Engineer: The target is the archaeal Holliday junction resolvase Hjc from Methanoregulaceae: MMQSDTPMHDPRGDRTRARNAEHEAREDLRRRGYTVLRSCETDAPVHLVAWMLTRGTLFIRVVTTRRVIAGAADVATLWREDVERLRSVSAPVGCEVHLWVSTDRKGWHRYRVLPGGIAEAEV

The starting nanobody is: DVQLVESGGGLVQPGGSLRLSCAASGFTFSTYAMGWFRQAPGKEREFIGAIVASSSITYYADSEQGRFTISRDNSKNTLYLQMNSLRPEDTAVYYCAKDKEKGYVSWLEDYYDYWGQGTLVTVSS

Predicted structure:
């Protein structure tokens, strides 16, 4: 007897939005001067690793939503599992761990995730 | 000089309720997130939850079972903890704390710079 809690796949639109958001984030980072690698693991905690000499390294997880985002506490509550995964990433000194949220109006809300807290981030 | 003063602790029977208050002064209360912690005898201080500046949005510890509610009244510079369905294991000194930095929501005590002296809650079976 199967023990999966995922009976069917996500709607086609959600999967397309997730892929588009990740690609958009990559292209934005490249325009800013970052070198960007994409994780090829299907269940990795981070989707993108981006760096440049003058800024250091960003470990980035990308999520999408149709909700209005009110701020860091809202994000920590709505994506508690994602934040928990990111808290446990052992990033070296000079690295930041981020959760980037793409909304359906092409807005981005970016957050820095620390072991003990979360705040808005700059790229 | 930042001051945080908890009140409302006391003796309560299991299943009872208490509302704790935290009076804040010496800083712009409405611009900082605030947290509640507790310390049971012989244990490390543990995070209960936090509330963002100027809103009702809260973040609770994973161990929280929905019995506690954090709120704030920025016009009175006061933070609240409503505790329901109290159990003997809730016996502890309860502390309010101020987040170090504007714009953060934090769940580890090292991220808080000012603390009250605590108020004792005893739940006697």
């Amino acid at each position: 007897m199967m023990q999966s809690d995922t009976p069917m796949h996500d709607p086609r639109g959600d999967r397309t939005r997730a892929r588009n958001a990740e690609h958009e984030a990559r292209e934005d980072l490249r325009r800013r001067g970052y070198t960007v690698l994409r994780s090829c693991e299907t269940d990795a905690p981070v989707h993108l690793v981006a760096w440049m000499l003058t800024r250091g390294t960003l470990f980035i997880r990308v999520v999408t939503t149709r909700r209005v985002i009110a701020g860091a506490a809202d994000v920590a509550t709505l994506w508690r599992e994602d934040v928990e995964r990111l808290r446990s990433v052992s990033a070296p000194v000079g690295c930041e761990v981020h959760l980037w949220v793409s909304t359906d109006r092409k807005g981005w809300h970016r957050y820095r995730v620390l072991p003990g807290g979360i705040a808005e981030a700059e790229v | 000089d930042v001051q945080l003063v908890e009140s409302g602790g006391g003796l309560v029977q299991p299943g009872g309720s208490l509302r704790l208050s935290c009076a804040a002064s010496g800083f712009t209360f409405s611009t900082y997130a605030m947290g509640w912690f507790r310390q049971a005898p012989g244990k490390e201080r543990e995070f209960i939850g936090a509330i963002v500046a100027s809103s009702s949005i809260t973040y609770y510890a994973d161990s929280e079972q929905g019995r506690f509610t954090i709120s704030r009244d920025n016009s009175k510079n006061t933070l609240y903890l409503q505790m329901n369905s109290l159990r003997p294991e809730d016996t502890a000194v309860y502390y309010c704390a101020k987040d170090k930095e504007k714009g953060y929501v934090s769940w580890l005590e090292d991220y808080y710079d000012y603390w009250g002296q605590g108020t004792l809650v005893t739940v006697s079976s």

Where do they meet?

Analyst: The nanobody's CDR2 and nearby framework lie against a largely helical patch of the target, including A73, A76, T77 and R80. CDR3 follows the target's strands and connecting loop from L114 to A119, forming backbone hydrogen bonds with G116 and I118. Numbering is sequential along each chain, rather than by an antibody scheme. All structures and binding outcomes here are predicted, not measured.

Engineer: What does T58V/Y59Q/L108S do?

Analyst: Computed binding goes down sharply, and no reliable pose emerges. In the start, binder T58 hydrogen-bonds through its backbone to target T77, Y59 rests on target A76 and R80, and L108 covers target P115 and G116. Losing the ring and the leucine may weaken both patches. The start remains the working design.

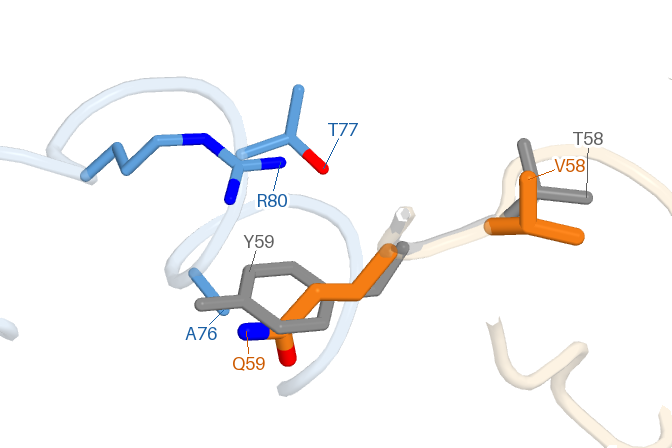
Y59Q/T58V on the earlier pose, with old side chains gray, new ones orange, and target A76, T77 and R80 blue. Dashes in these pictures mark polar contacts in a single prediction; some don't hold up in repeat predictions, and the text doesn't count them.

Engineer: And I57S/Y104A/Y111E?

Analyst: It ranks higher and becomes the working design. The smaller S57 only grazes target A73 and D74, while A104 keeps target A119 but loses L114. E111 still lies against target L114 and G116, adding a hydrogen bond to the G116 backbone. Binder E101 gains a salt bridge to target R112, and G103 a backbone bond to target E120. These gains may outweigh losses such as binder Y60's bond to target R80, though no substitution is isolated.

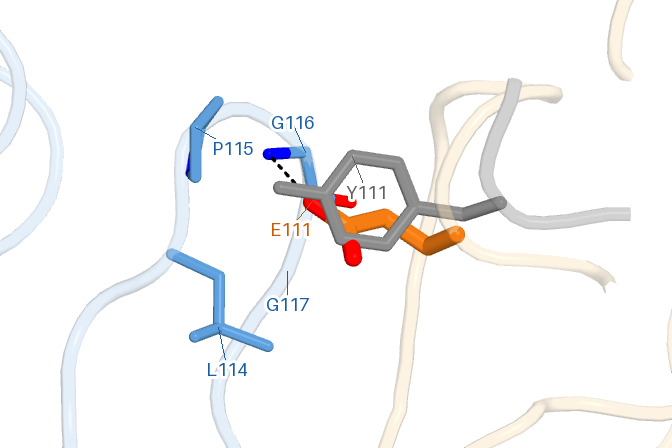
Y111E beside target L114 through G117.

Engineer: From there, how does V52L/S57D/A104V fare?

Analyst: It ranks far lower, without a dependable pose. Binder V52 and A104 meet target A73 and A119, where larger side chains may not fit. D57 could also be repelled by target D74.

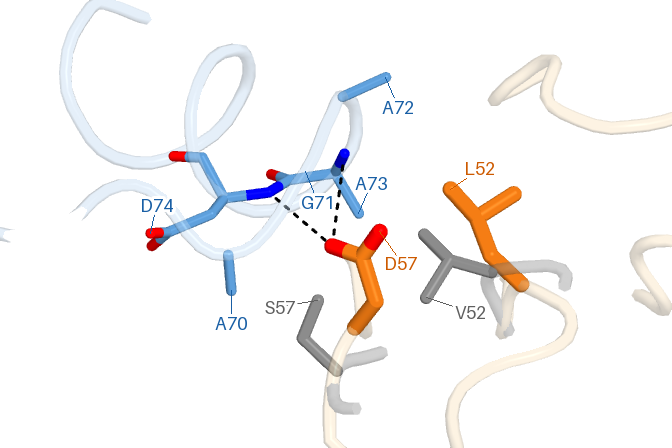
S57D/V52L near target A70 through D74.

Engineer: What about Y59F/G103S/L108A?

Analyst: Computed binding goes down steeply, and the placement is uncertain. Binder Y59, against target A76, loses its hydroxyl; G103, bonded to target E120, loses glycine's flexibility; and alanine at 108 offers less surface to target G116. Any of these could contribute.

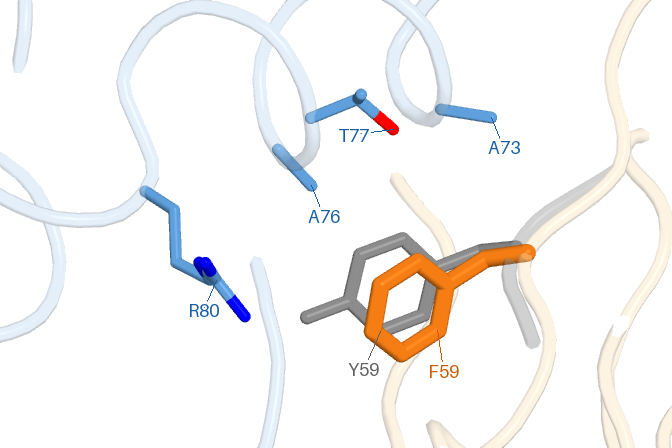
Y59F on the earlier pose, with target A73, A76, T77 and R80.

Engineer: How does G103T/V105F/W107D, all in CDR3, compare?

Analyst: It ranks far below the working design, with no trustworthy pose. Binder V105 fits against target A72, A73 and I118, where phenylalanine may be too bulky. W107 covers target V83, G116 and G117, a surface that a small, charged aspartate probably suits poorly.

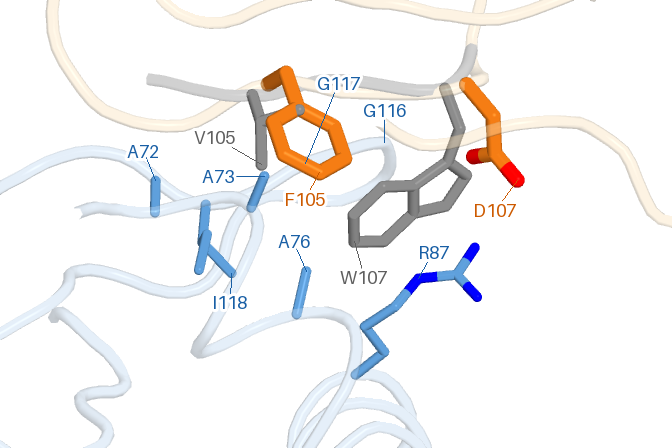
W107D/V105F on the earlier pose, near target A72, A73, R87 and G116 through I118.

Engineer: What happens with S57I/G103L/E111V?

Analyst: Computed binding goes down a long way, and the new contacts are uncertain. Isoleucine restores the starting residue at 57. Leucine may disturb binder G103's backbone pairing with target E120, and valine cannot reach as far as E111 toward target L114 and G116.

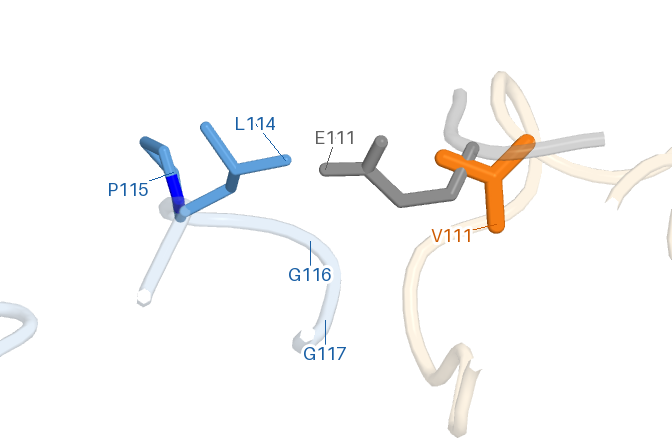
E111V alongside target L114 through G117.

Engineer: And the step V52Q/S57H/W107H?

Analyst: That ranks much lower and yields no convincing complex. Histidine keeps a ring at binder 107 but probably covers less of target V83, G116 and G117. Both CDR2 substitutions also bring larger polar groups toward target A73.

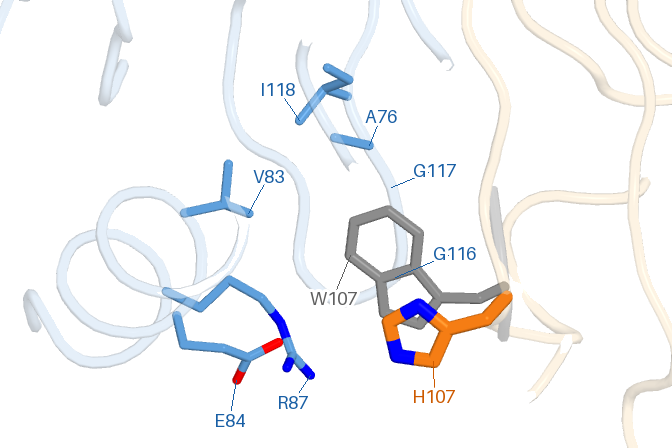
W107H on the earlier pose, among target V83, R87 and G116 through I118.

Engineer: What comes of W107D/L108E/E111D?

Analyst: Computed binding goes down heavily, leaving the pose unresolved. All three binder positions contact target G116. Clustering carboxylates around that uncharged loop plausibly costs hydrophobic packing and adds mutual repulsion.

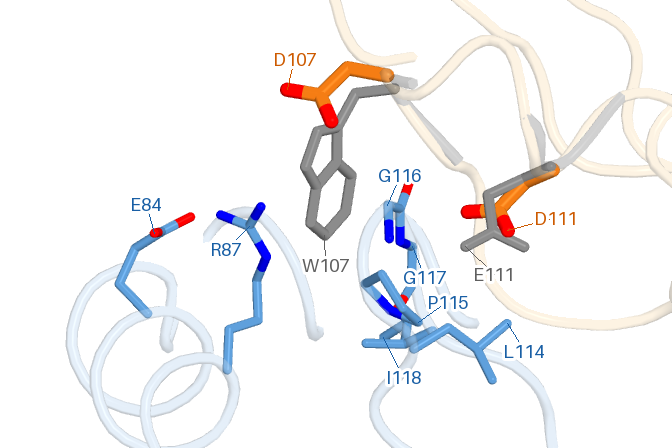
W107D/E111D on the earlier pose, with target E84, R87 and L114 through I118.

Engineer: Where does G103N/V105L/L108D land?

Analyst: It ranks far lower, although it has a modelled pose. The backbone bonds to target E120, I118 and G116 survive, and N103 adds packing against E120. However, L105 loses valine's packing against target I118, while binder E101 and E111 lose target A119 and L114, respectively. Backbone pairing alone seems insufficient, but these modest shifts don't fully explain so large a drop.

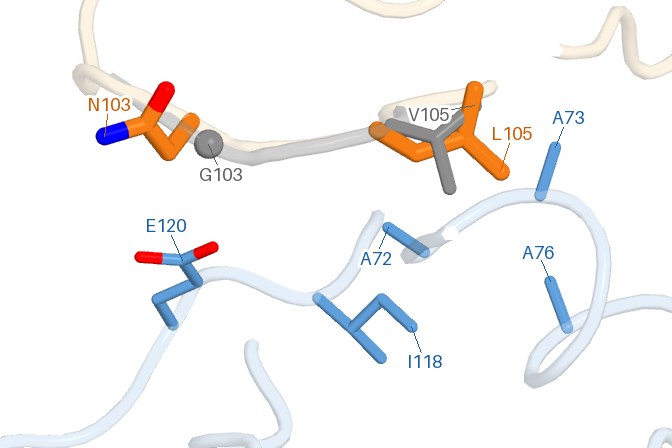
V105L/G103N with target A72, A73, A76, I118 and E120.

Engineer: What about G103P/S106P/W107F?

Analyst: Computed binding goes down sharply, with no clear placement. Proline restricts the backbone and lacks an amide hydrogen, so it may disrupt binder 103's pairing with target E120 and distort the loop at 106, which skims target G116 and G117. Phenylalanine also shrinks the aromatic surface at 107.

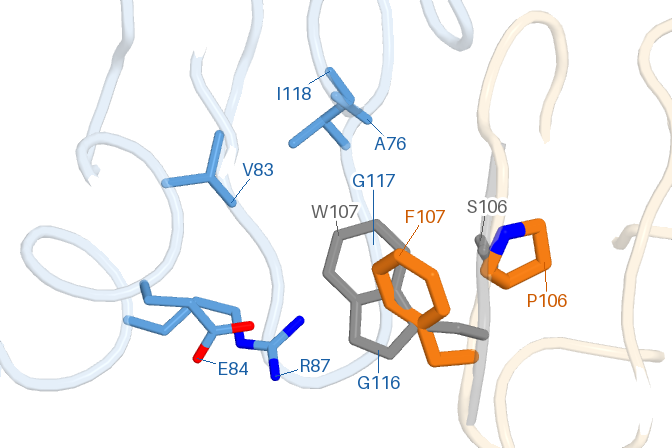
W107F/S106P near target V83, R87 and G116 through I118.

Engineer: And A104I/W107D/L108E?

Analyst: This variant ranks much lower and cannot be placed reliably. Acids again replace the hydrophobic binder pair over target G116, a likely cost. Isoleucine also introduces branching beside target A119, and its own effect is unknown.

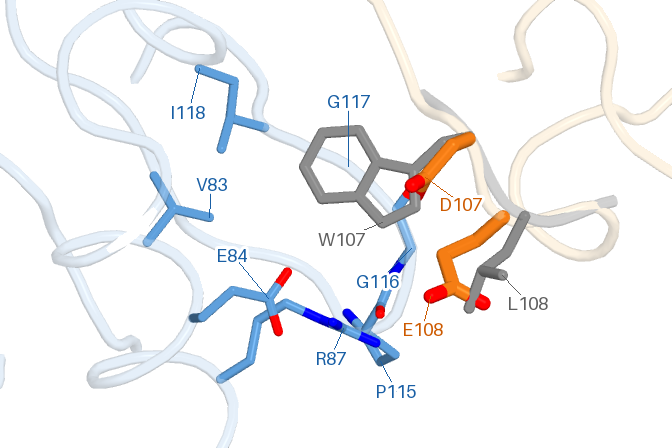
W107D/L108E on the earlier pose, by target V83, R87 and P115 through I118.

Engineer: How does V52D/S57R/W107Y do?

Analyst: Computed binding goes down greatly, and the pose is in doubt. Tyrosine may not reproduce tryptophan's fit against target V83 and G117. But binder 52 also becomes charged beside the nonpolar target A73, and 57 much longer, so the cause is ambiguous.

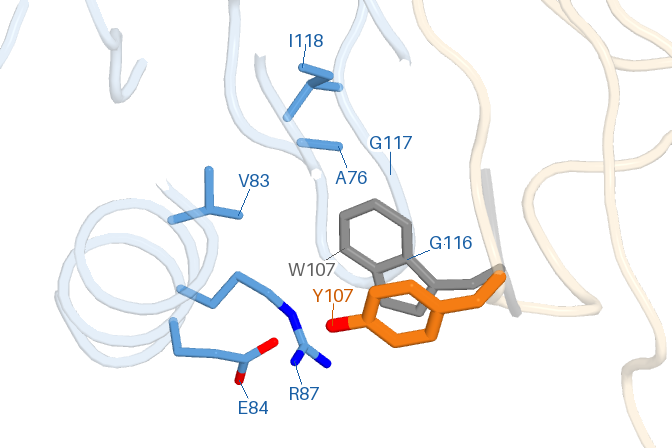
W107Y on the earlier pose, facing target V83, R87 and G116 through I118.

Engineer: What does G103D/A104Y/E111Y give?

Analyst: Computed binding goes up, making this the working design. Both starting tyrosines return: Y104 spans target L114 and A119, while Y111 keeps the contacts with target L114 and G116, including the hydrogen bond. D103 loses the bond to target E120 and only brushes I118 and A119.

Elsewhere, binder Y60 regains its bond to target R80, D62 settles against that arginine, and W107 reaches target R87 again. Binder V52 leaves target A73, and E101 loses target R112 and A119. Broader aromatic packing and the R80 contacts may more than compensate, but the credit belongs to the combination.

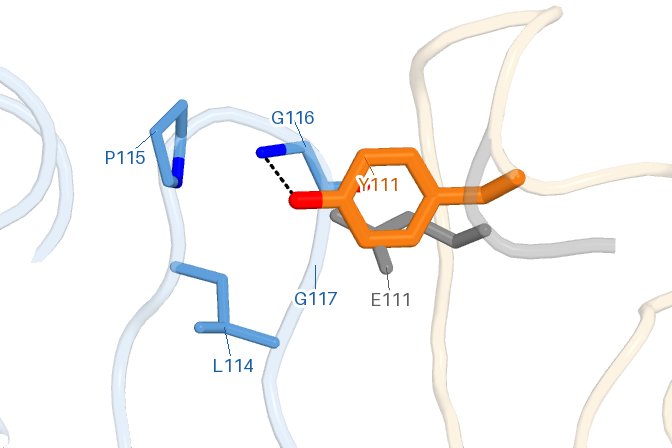
E111Y next to target L114 through G117.

Engineer: On that background, what does Y104H/W107Q/L108F do?

Analyst: It ranks far lower, with no credible pose. In the working design, W107 touches target V83, R87 and P115 through I118, and hydrogen-bonds to the P115 backbone. Glutamine can donate a hydrogen bond but probably cannot fill that space. H104 and F108 also change the shapes offered to target L114 and G116.

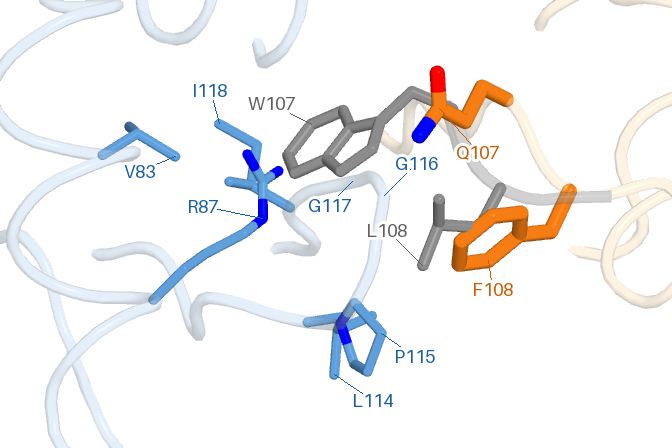
W107Q/L108F with target V83, R87 and L114 through I118.

Engineer: And Y59F/S106I/Y111I?

Analyst: Computed binding goes down steeply, and the arrangement is uncertain. Removing binder Y59's hydroxyl likely costs its hydrogen bond to target R80. I106 may crowd target G116 and G117, while I111 lacks tyrosine's reach and hydroxyl. The working design stays.

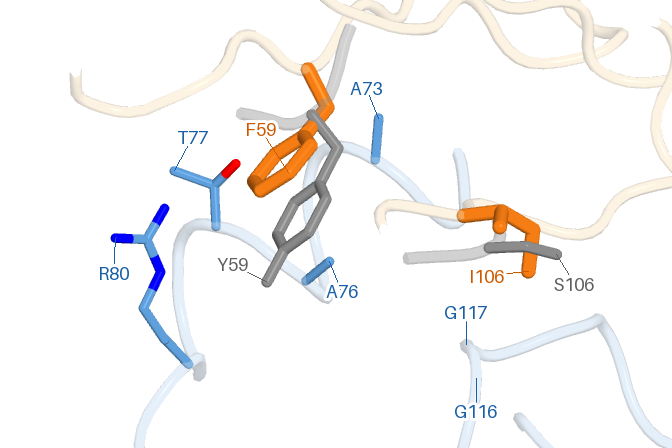
Y59F/S106I near target A76, T77, R80, G116 and G117.

Engineer: Which design ranks highest overall?

Analyst: The one from the G103D/A104Y/E111Y step: DVQLVESGGGLVQPGGSLRLSCAASGFTFSTYAMGWFRQAPGKEREFIGAIVASSSSTYYADSEQGRFTISRDNSKNTLYLQMNSLRPEDTAVYYCAKDKEKDYVSWLEDYYDYWGQGTLVTVSS

It ranks far higher than the start and has a confidently predicted interface, yet differs only by I57S/G103D. Neither residue makes substantial contact, so direct contacts at those positions don't explain the gain.

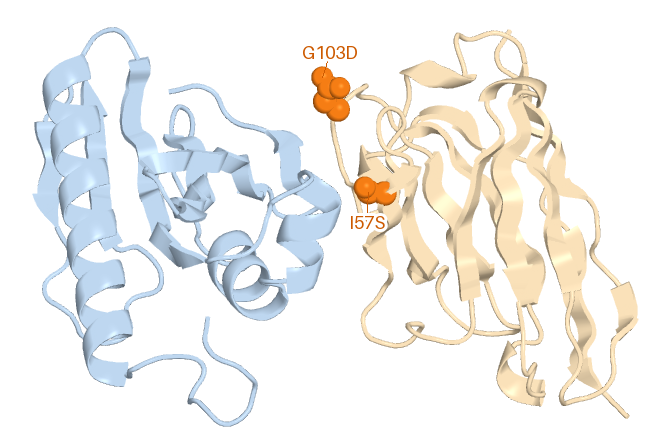
The final complex, with the target pale blue, the binder pale orange, and the I57S/G103D side chains as orange spheres.

Engineer: So what does this target want from a binder?

Analyst: The predictions favor a hydrophobic CDR3 whose backbone pairs with target G116 and I118. That means a compact V105 against target A72, A73 and I118, a broad W107 between target V83, R87 and the P115 loop, L108 over target G116, and tyrosines at 104 and 111 around target L114. On the helical patch, they favor binder Y59's ring and hydroxyl, Y60's backbone and the acidic D62 converging on target R80, with small, polar S57 and D103 at the margins.

They disfavor combinations that replace binder W107, even with another aromatic, enlarge V105, put acids at 107 or 108, remove Y59's hydroxyl or add prolines to CDR3. Because every step changes three residues, each single-position preference remains an inference.